Our target is an SDR family oxidoreductase from Pseudomonadota: MHSVVVTGGAGDMGQAICESFRADGYLVFAADVKPGKPDERLIPVPLDVTDRAACKALAERANREAPLKVWVNGAGIFVTGPVEEADSAVWDRIIAVNLTGTFHGCAAALPILKANGGGHIVNIGSVSGQVGGVGVNPAYGASKAGVHALTKTYAVEGARFGVTCNAVAPGLLQGSMTGAFSASQMEKMMKTTPMRRLGKMEEVASAVRFLADRQAGYVTGAILPVNGGVYLYG

Our starting design is a minibinder of 83 residues: SEEEKRKIASKAADILFDRHERQTRQAKRHFKRAMKELEEAAEQGDLSAEEVAERAQEIEREFRRSMQIINVTFQINMMGIMQ

Predicted starting complex, target first:
């Protein structure tokens, strides 16, 4: 039995990722500032990813309970509100969670995965890290561009040791807030994607599982879009 | 309350839908104008058949990229509302 740590594990996407690993027999550490409920082979853990020592301690704990194989940096925030007020405090918070928190997870996991003879780090990127965005908080795009860069750095650092590092870049997904929108609003959202639908959280989880599969061991440093064709990388 | 949050999110979404619709109309008008000007230049003999094909491909690529940006920007902002 292997373990996996998923940061942001209590969010909509994180829960789908956790369930996919749990269903495949992993011991799952679902880490979040507001942890969810326990389940068979699912251990909720309070974790603030901006706390480097806590990330390190969780990686060590997970490895003691079962050999650590996968670390998913799923924690992230997108602060809403009047965007013209994107002051330094909002900037600092987004950078701290999205970018620094991803760094903390990578730094905590890599030495353990190396010592275990290999493994997988999977980050959550964004198309905004590739293209920026009009009218979005500049910290979000900057943080996700930084996550894409960290992904490549840790891919190279892990390569000789059988450790891969990749990112998934989701598009618009169906989640808990989707019920806030009318059928007309939902139809308009669907039309923005070539596949004419929102993605499912399970489809992102499937991409994460692919990148965390031993048989995908030649895939490293990749930013994998899961966006229904809204943006073509390349 | 949760009901108030949903109402605020729905109103914010309407602003994003209006912006997206406006931007889409502007991109489509620009594409149509560029293609019409190219057709007129071709009819006047100002461009070779090869030049017409190359410029049409450029106009189509620019439109496709504009629509990608418009749609991506909408989705990024929508994800912020849905958080």
């Amino acid at each position: 039995m292997h373990s996996v740590v998923v940061t942001g594990g209590a969010g909509d996407m994180g829960q789908a990722i956790c369930e996919s690993f749990r269903a495949d027999g992993y011991l799952v550490f679902a880490a979040d500032v507001k942890p969810g409920k326990p389940d068979e082979r699912l251990i909720p853990v309070p974790l603030d990813v901006t706390d480097r020592a806590a990330c390190k301690a969780l990686a060590e704990r997970a490895n003691r309970e079962a050999p650590l194989k996968v670390w998913v940096n799923g924690a992230g925030i997108f602060v809403t509100g009047p965007v013209e007020e994107a002051d330094s405090a909002v900037w600092d918070r987004i950078i701290a969670v999205n970018l620094t928190g991803t760094f903390h997870g990578c730094a905590a996991a890599l030495p353990i995965l190396k010592a275990n003879g290999g493994g997988h780090i999977v980050n959550i990127g964004s198309v905004s890290g590739q293209v920026g965005g009009v009218g979005v908080n500049p910290a979000y795009g900057a943080s996700k561009a930084g996550v894409h860069a960290l992904t490549k750095t840790y891919a190279v650092e892990g390569a000789r040791f059988g450790v891969t590092c990749n990112a998934v870049a989701p598009g618009l997904l169906q989640g808990s807030m989707t019920g806030a929108f009318s059928a007309s609003q939902m139809e308009k959202m669907m039309k923005t994607t070539p596949m004419r639908r929102l993605g499912k959280m399970e489809e992102v989880a499937s991409a994460v599982r692919f990148l965390a599969d031993r048989q995908a061991g030649y895939v490293t440093g990749a930013i994998l879009p899961v966006n229904g064709g809204v943006y073509l990388y390349g | 309350s949760e009901e108030e949050k949903r109402k605020i999110a729905s109103k914010a979404a309407d602003i994003l839908f209006d912006r997206h619709e406006r931007q889409t109309r502007q991109a489509k008008r620009h594409f149509k104008r560029a293609m019409k000007e190219l057709e007129e230049a071709a009819e006047q003999g100002d461009l070779s058949a090869e030049e017409v094909a190359e410029r049409a491909q450029e106009i189509e690529r620019e439109f496709r990229r504009s629509m990608q940006i418009i749609n991506v920007t909408f989705q990024i902002n929508m994800m912020g509302i849905m958080q």

The site is built largely from loops and helices. The target offers nonpolar side chains around Leu172, Phe181 and Met189, and more around Val127, Val134 and Val136, with polar groups at Gln185, Lys188 and Thr192. The binder's first helix lies along the target from Gly179 to Thr192, while the end of its second helix reaches both nonpolar patches. Every structure and every effect on binding here comes from computation, with no experiment behind it. We make each design from the best so far, which we call the baseline.

## Design 1: Positions 9, 17 and 77

We begin with Ala9Asn+Phe17Tyr+Asn77His, and the modelled interface deteriorates sharply. In the baseline, binder Phe17 rests against target Gln185, Lys188 and Met189, while binder Ala9 and Asn77 only graze the surface. All three replacements are larger, so crowding is possible, but the variant cannot be placed reliably on the target and we cannot single out a cause. We keep the starting design.

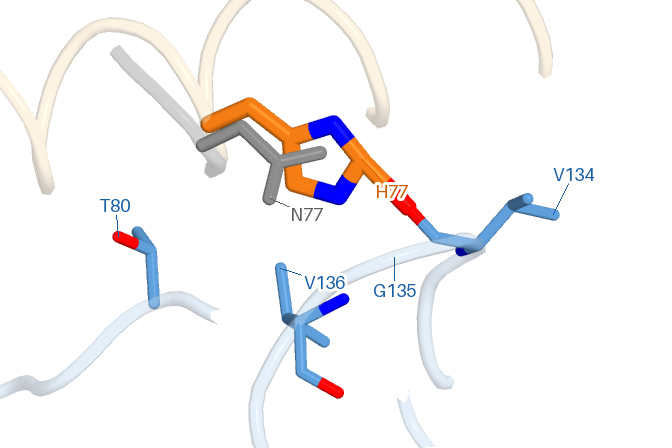
Asn77His near target Val134, Gly135 and Val136, with the old side chain gray, the new one orange and target residues blue. Only one of the repeated predictions is pictured each time, with dashes for its possible hydrogen bonds; the description keeps to bonds found in a majority of the models.

## Design 2: Position 72

With Val72Ala, the modelled interface improves. Valine, on the second helix, touches target Val127, Val230 and Tyr231. Alanine keeps only Val127, but one turn along, binder Ile76 now reaches target Tyr140. Removing two methyl groups may let the helix settle more comfortably. This becomes the baseline.

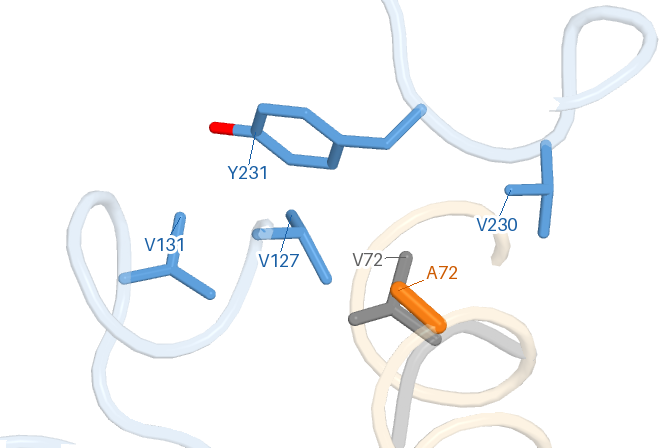
Val72Ala beside target Val127, Val131, Val230 and Tyr231.

## Design 3: Position 73

Next door, Thr73Ser improves the modelled interface too. Threonine lies against target Gly133, Val134 and Val136; serine gives up Val136 and forms a hydrogen bond to the backbone of Val134. Without the methyl group, the hydroxyl is perhaps freer to face the loop. Meanwhile, target Phe78 exchanges binder Ile76 for Met79 and Gln83 as partners. We carry the serine forward.

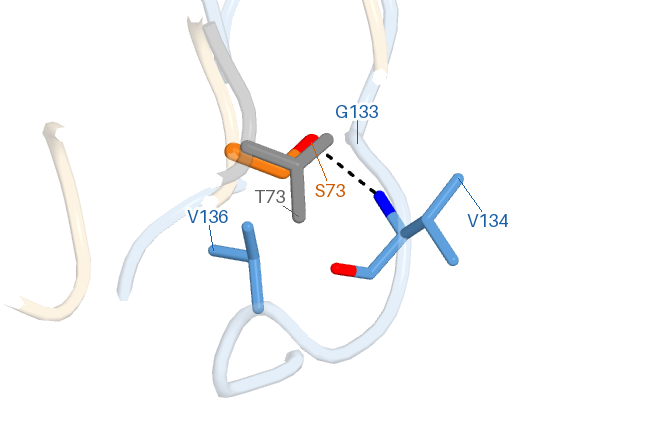
Thr73Ser with target Gly133, Val134 and Val136.

## Design 4: Position 6

On the first helix, Arg6Lys leaves the modelled interface essentially unchanged. Both side chains are long and positively charged, and both lean on target Ala180, a contact that apparently does not need arginine's guanidinium group. The baseline keeps Arg6.

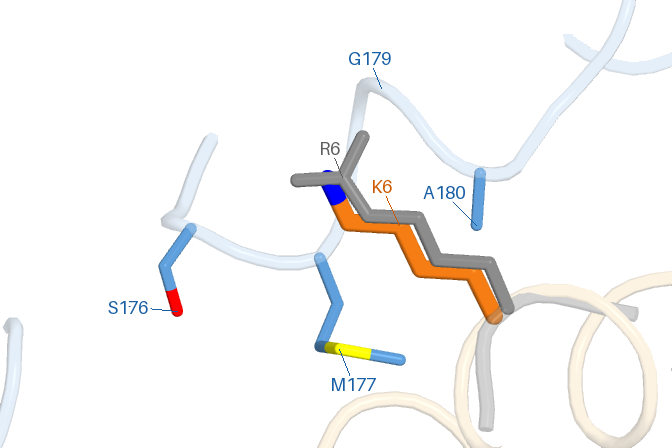
Arg6Lys near target Met177, Gly179 and Ala180.

## Design 5: Positions 6, 17 and 82

Now take Arg6Leu+Phe17Tyr+Met82Leu: the modelled interface deteriorates greatly. Binder Leu6 hardly reaches target Ala180. Tyr17 keeps phenylalanine's partners and adds a hydrogen bond to the backbone of target Gln185, but binder Ser10 loses its bond to that residue. Leu82 retains methionine's contacts with target Thr178 and Phe181 and adds Met177.

New contacts, then, do not guarantee a better design. Phe17Tyr is shared with design 1, which makes it a suspect, but neither design isolates it. We keep none of these substitutions.

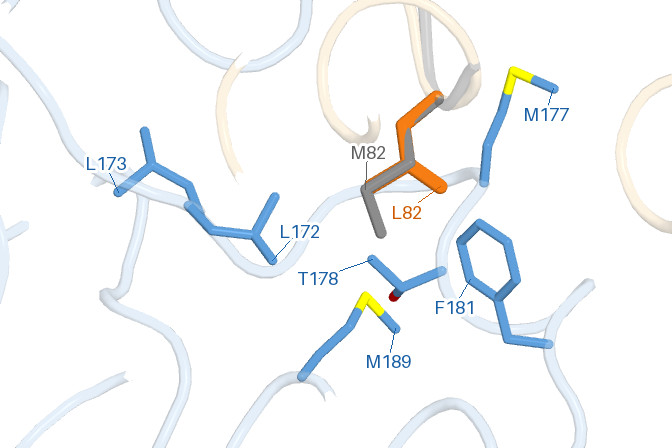
Met82Leu among target Leu172, Met177, Thr178 and Phe181.

## Design 6: Positions 17, 78 and 83

With Phe17Ile+Met78Ile+Gln83Ser, the modelled interface improves. Binder Ile17 stays against target Gln185 and Lys188 but lets go of Met189. Binder Glu21 gains a salt bridge to Lys188, possibly because removing the ring makes room.

Ile78 fills methionine's place on target Leu172, Phe181 and Met189 with a less flexible nonpolar side chain. Nearby, binder Ile81 picks up target Phe181, and binder Met82 picks up Met177. At the tail, Ser83 still touches target Phe78, without glutamine's hydrogen bond to its backbone. The credit belongs to the combination, and all three enter the baseline.

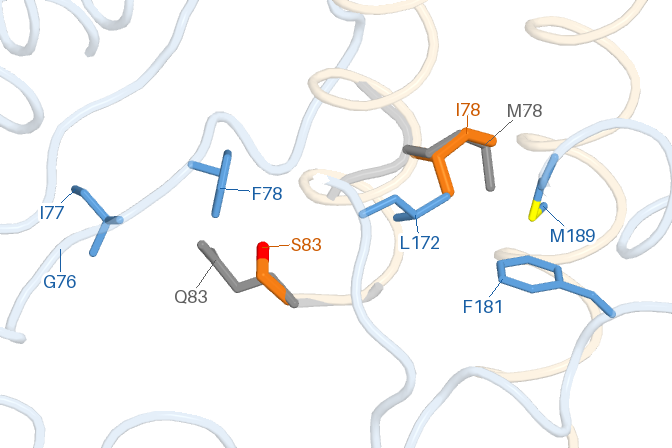
Met78Ile+Gln83Ser with target Phe78, Leu172, Phe181 and Met189.

## Design 7: Position 80

Gly80Glu makes no appreciable difference to the modelled interface. Glycine, late in the second helix, only brushes target Phe78 and Val79. Glutamate lies against both, plus Thr80, whose backbone it hydrogen-bonds. The cost of drawing a charged group away from water may cancel that gain. Glycine stays.

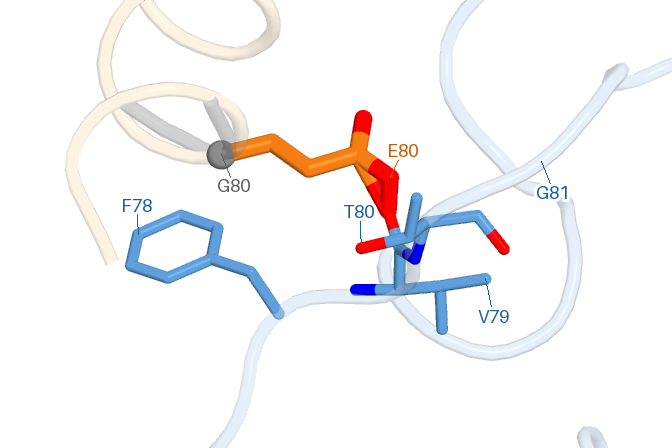
Gly80Glu beside target Phe78, Val79 and Thr80.

## Design 8: Position 57

After Gln57Glu, the modelled interface holds steady. Neither side chain makes lasting contact with the target from this part of the second helix, so the new charge presumably has little to act on. We retain glutamine.

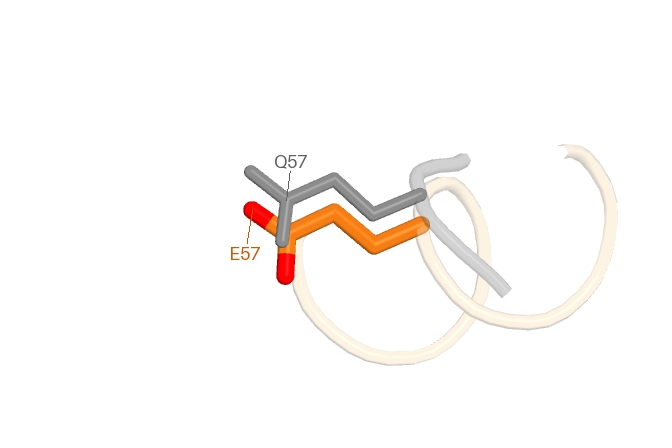
Gln57Glu, with no target residue near enough to draw.

## Design 9: Position 65

We try Arg65Gln, and the modelled interface is much as before. Arginine, on the second helix, rests on target Tyr231 and hydrogen-bonds to it, whereas glutamine finds no stable partner. That interaction therefore seems dispensable, although the baseline keeps it.

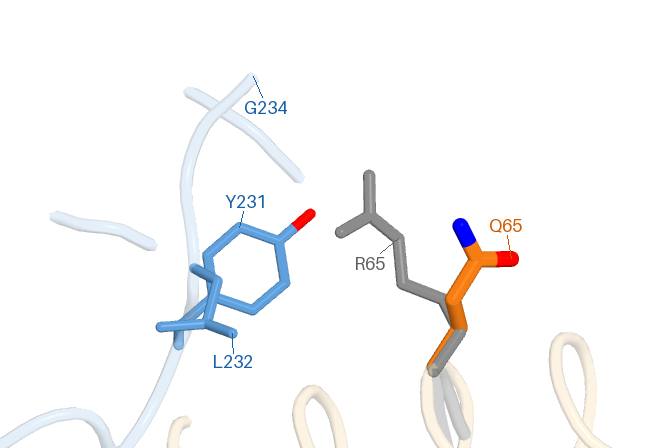
Arg65Gln near target Tyr231, Leu232 and Gly234.

## Design 10: Position 20

Back on the first helix, His20Asn neither improves nor degrades the modelled interface noticeably. Histidine sits against target Thr192, which the smaller asparagine scarcely reaches, and binder Ile69 loses target Gly133. These contacts appear to contribute little. The baseline stands.

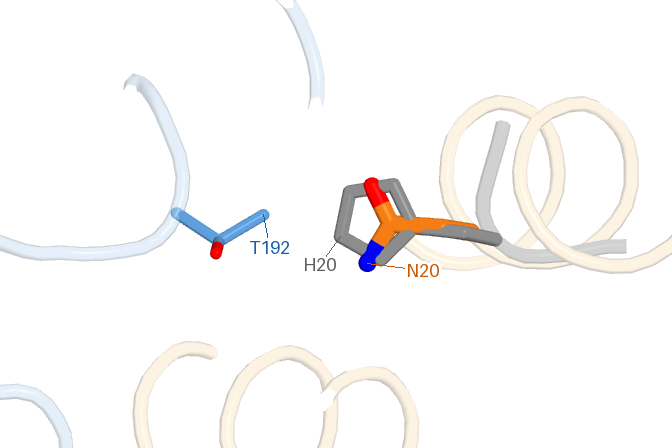
His20Asn next to target Thr192.

## Design 11: Positions 20, 76 and 80

For His20Asn+Ile76Glu+Gly80Glu, the modelled interface comes out about level. Binder Ile76 contacts target Val127, Ser128, Val136 and Tyr140; glutamate keeps Val127 and hydrogen-bonds to Ser126 and Ser128. Asn20 again withdraws from target Thr192, and Glu80 meets target Phe78. Binder Asn77 shifts its hydrogen bond from the backbone of target Gly135 to that of Val134.

Since the other two substitutions are neutral alone, Ile76Glu looks tolerated, perhaps because the serine hydroxyls satisfy its carboxylate and offset the lost packing. Nothing is carried forward.

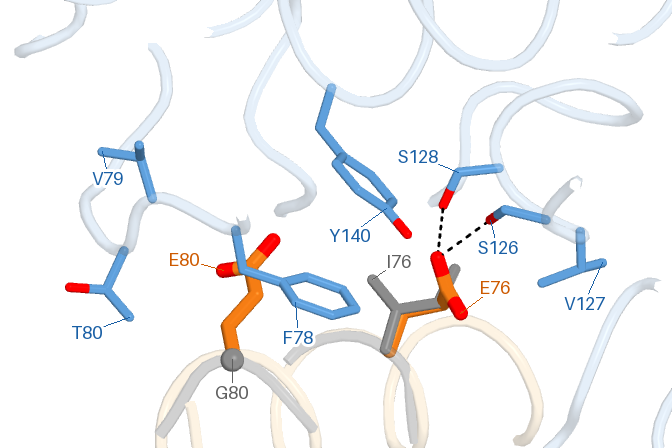
Ile76Glu+Gly80Glu with target Phe78, Ser126, Val127, Ser128 and Tyr140.

## Design 12: Position 9

Ala9Met leaves the modelled interface roughly where it was. From the first helix, alanine just skims target Met177, Ala180 and Phe181, while methionine settles against them. The chemistry looks well matched, and the contacts do not explain why it brings no benefit. We stay with alanine.

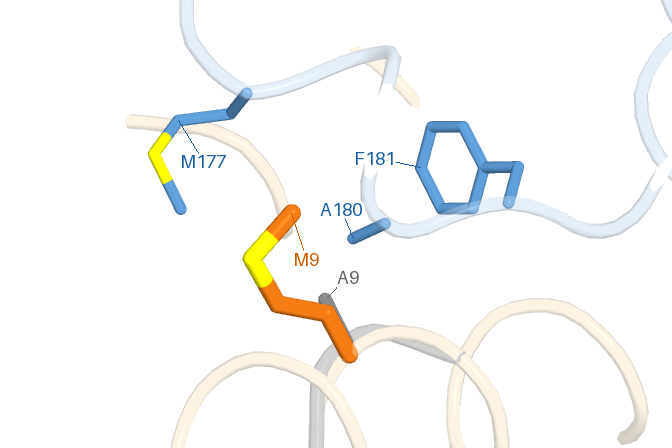
Ala9Met beside target Met177, Ala180 and Phe181.

## Design 13: Positions 5, 6 and 80

With Lys5Arg+Arg6Lys+Gly80Glu, we see no real change in the modelled interface. The two first-helix swaps preserve charge and add contact with target Met177, and Glu80 reaches target Phe78 and Thr80. However, binder Ile69 loses target Gly133, and binder Asn77 loses its hydrogen bond to Gly135. Gains and losses may balance, or all may be minor. We keep the baseline.

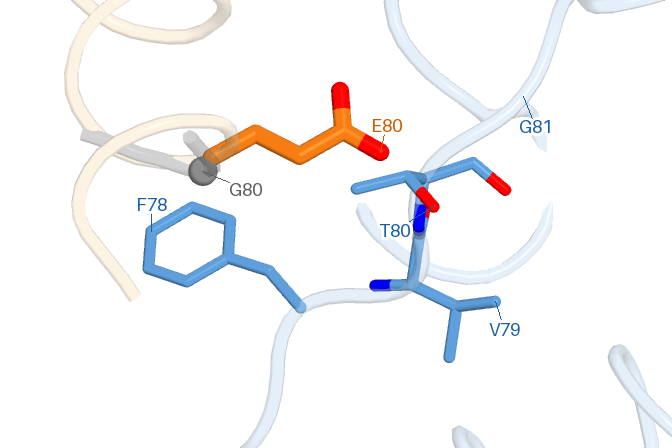
Gly80Glu near target Phe78, Val79, Thr80 and Gly81.

## Design 14: Positions 10, 74 and 80

Under Ser10Ala+Phe74Lys+Gly80Pro, the modelled interface deteriorates severely. No dependable bound arrangement emerges, so we reason from the baseline. Alanine removes the hydroxyl that bonds to target Gln185. Lysine puts a charge where an aromatic ring covered target Met189 and Thr192. Proline, lacking a backbone amide hydrogen, may distort the second helix. Any of these could be responsible, and we discard the set.

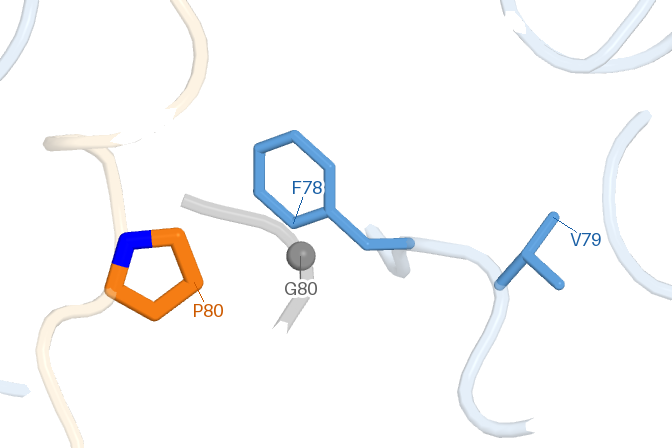
Gly80Pro near target Phe78 and Val79, with the variant superimposed on the baseline's pose.

## Design 15: Positions 65, 71 and 79

Given Arg65Pro+Asn71Met+Met79Ala, the modelled interface deteriorates. Binder Met79 spans target Phe78, Gly171 and Leu172, while alanine reaches only Phe78, possibly leaving a gap. Pro65 loses target Tyr231; glutamine did so harmlessly, so any cost here more likely comes from putting proline in a helix. Met71 touches target Thr192 as asparagine did, and binder Ile78 loses target Phe181. We cannot divide the blame, and the baseline stands.

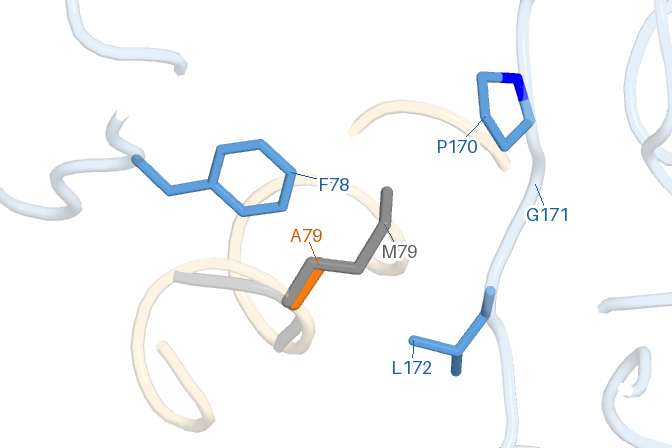
Met79Ala with target Phe78, Pro170, Gly171 and Leu172.

## What this target wants

The best overall is design 6, carrying Phe17Ile+Val72Ala+Thr73Ser+Met78Ile+Gln83Ser. Its interface is confidently predicted and greatly improved over the start.

Here is its sequence: SEEEKRKIASKAADILIDRHERQTRQAKRHFKRAMKELEEAAEQGDLSAEEVAERAQEIEREFRRSMQIINASFQINIMGIMS

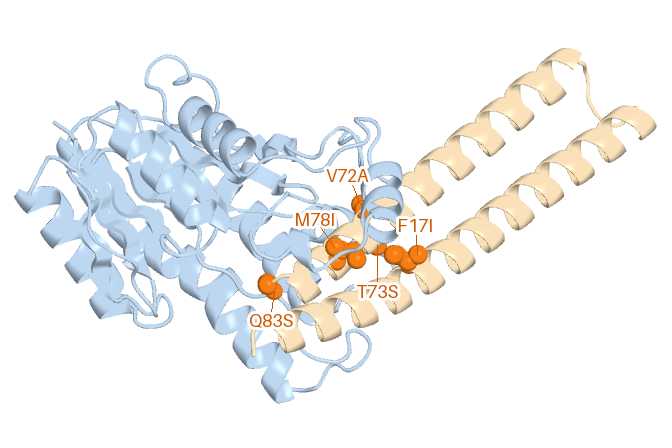
The whole final complex, with the target pale blue, the binder pale orange and side chains that differ from the start as orange spheres.

The predictions favor small side chains where the second helix meets target Val127 and Val134: alanine at binder position 72, and serine, bonding to the target backbone, at 73. These are the only gains traced to single substitutions.

They also favor nonpolar cover for target Leu172, Phe181 and Met189, supplied by binder Phe74, Ile78, Met79, Ile81 and Met82. Among these sits Gln75, never varied, which hydrogen-bonds to target Thr192, Thr193 and the Leu172 backbone. On the first helix, the favored design bonds Ser10 and Asp14 to target Gln185, and sets Ile17 beside a salt bridge from Glu21 to target Lys188.

Extra contacts from binder positions 5, 9 and 80 bring no predicted gain, and positions 20, 57, 65 and apparently 76 tolerate the polar replacements tried. Though the evidence comes only from combinations, the predictions argue against tyrosine at 17, lysine at 74, stripping the side chains at 10 or 79, and proline in the second helix.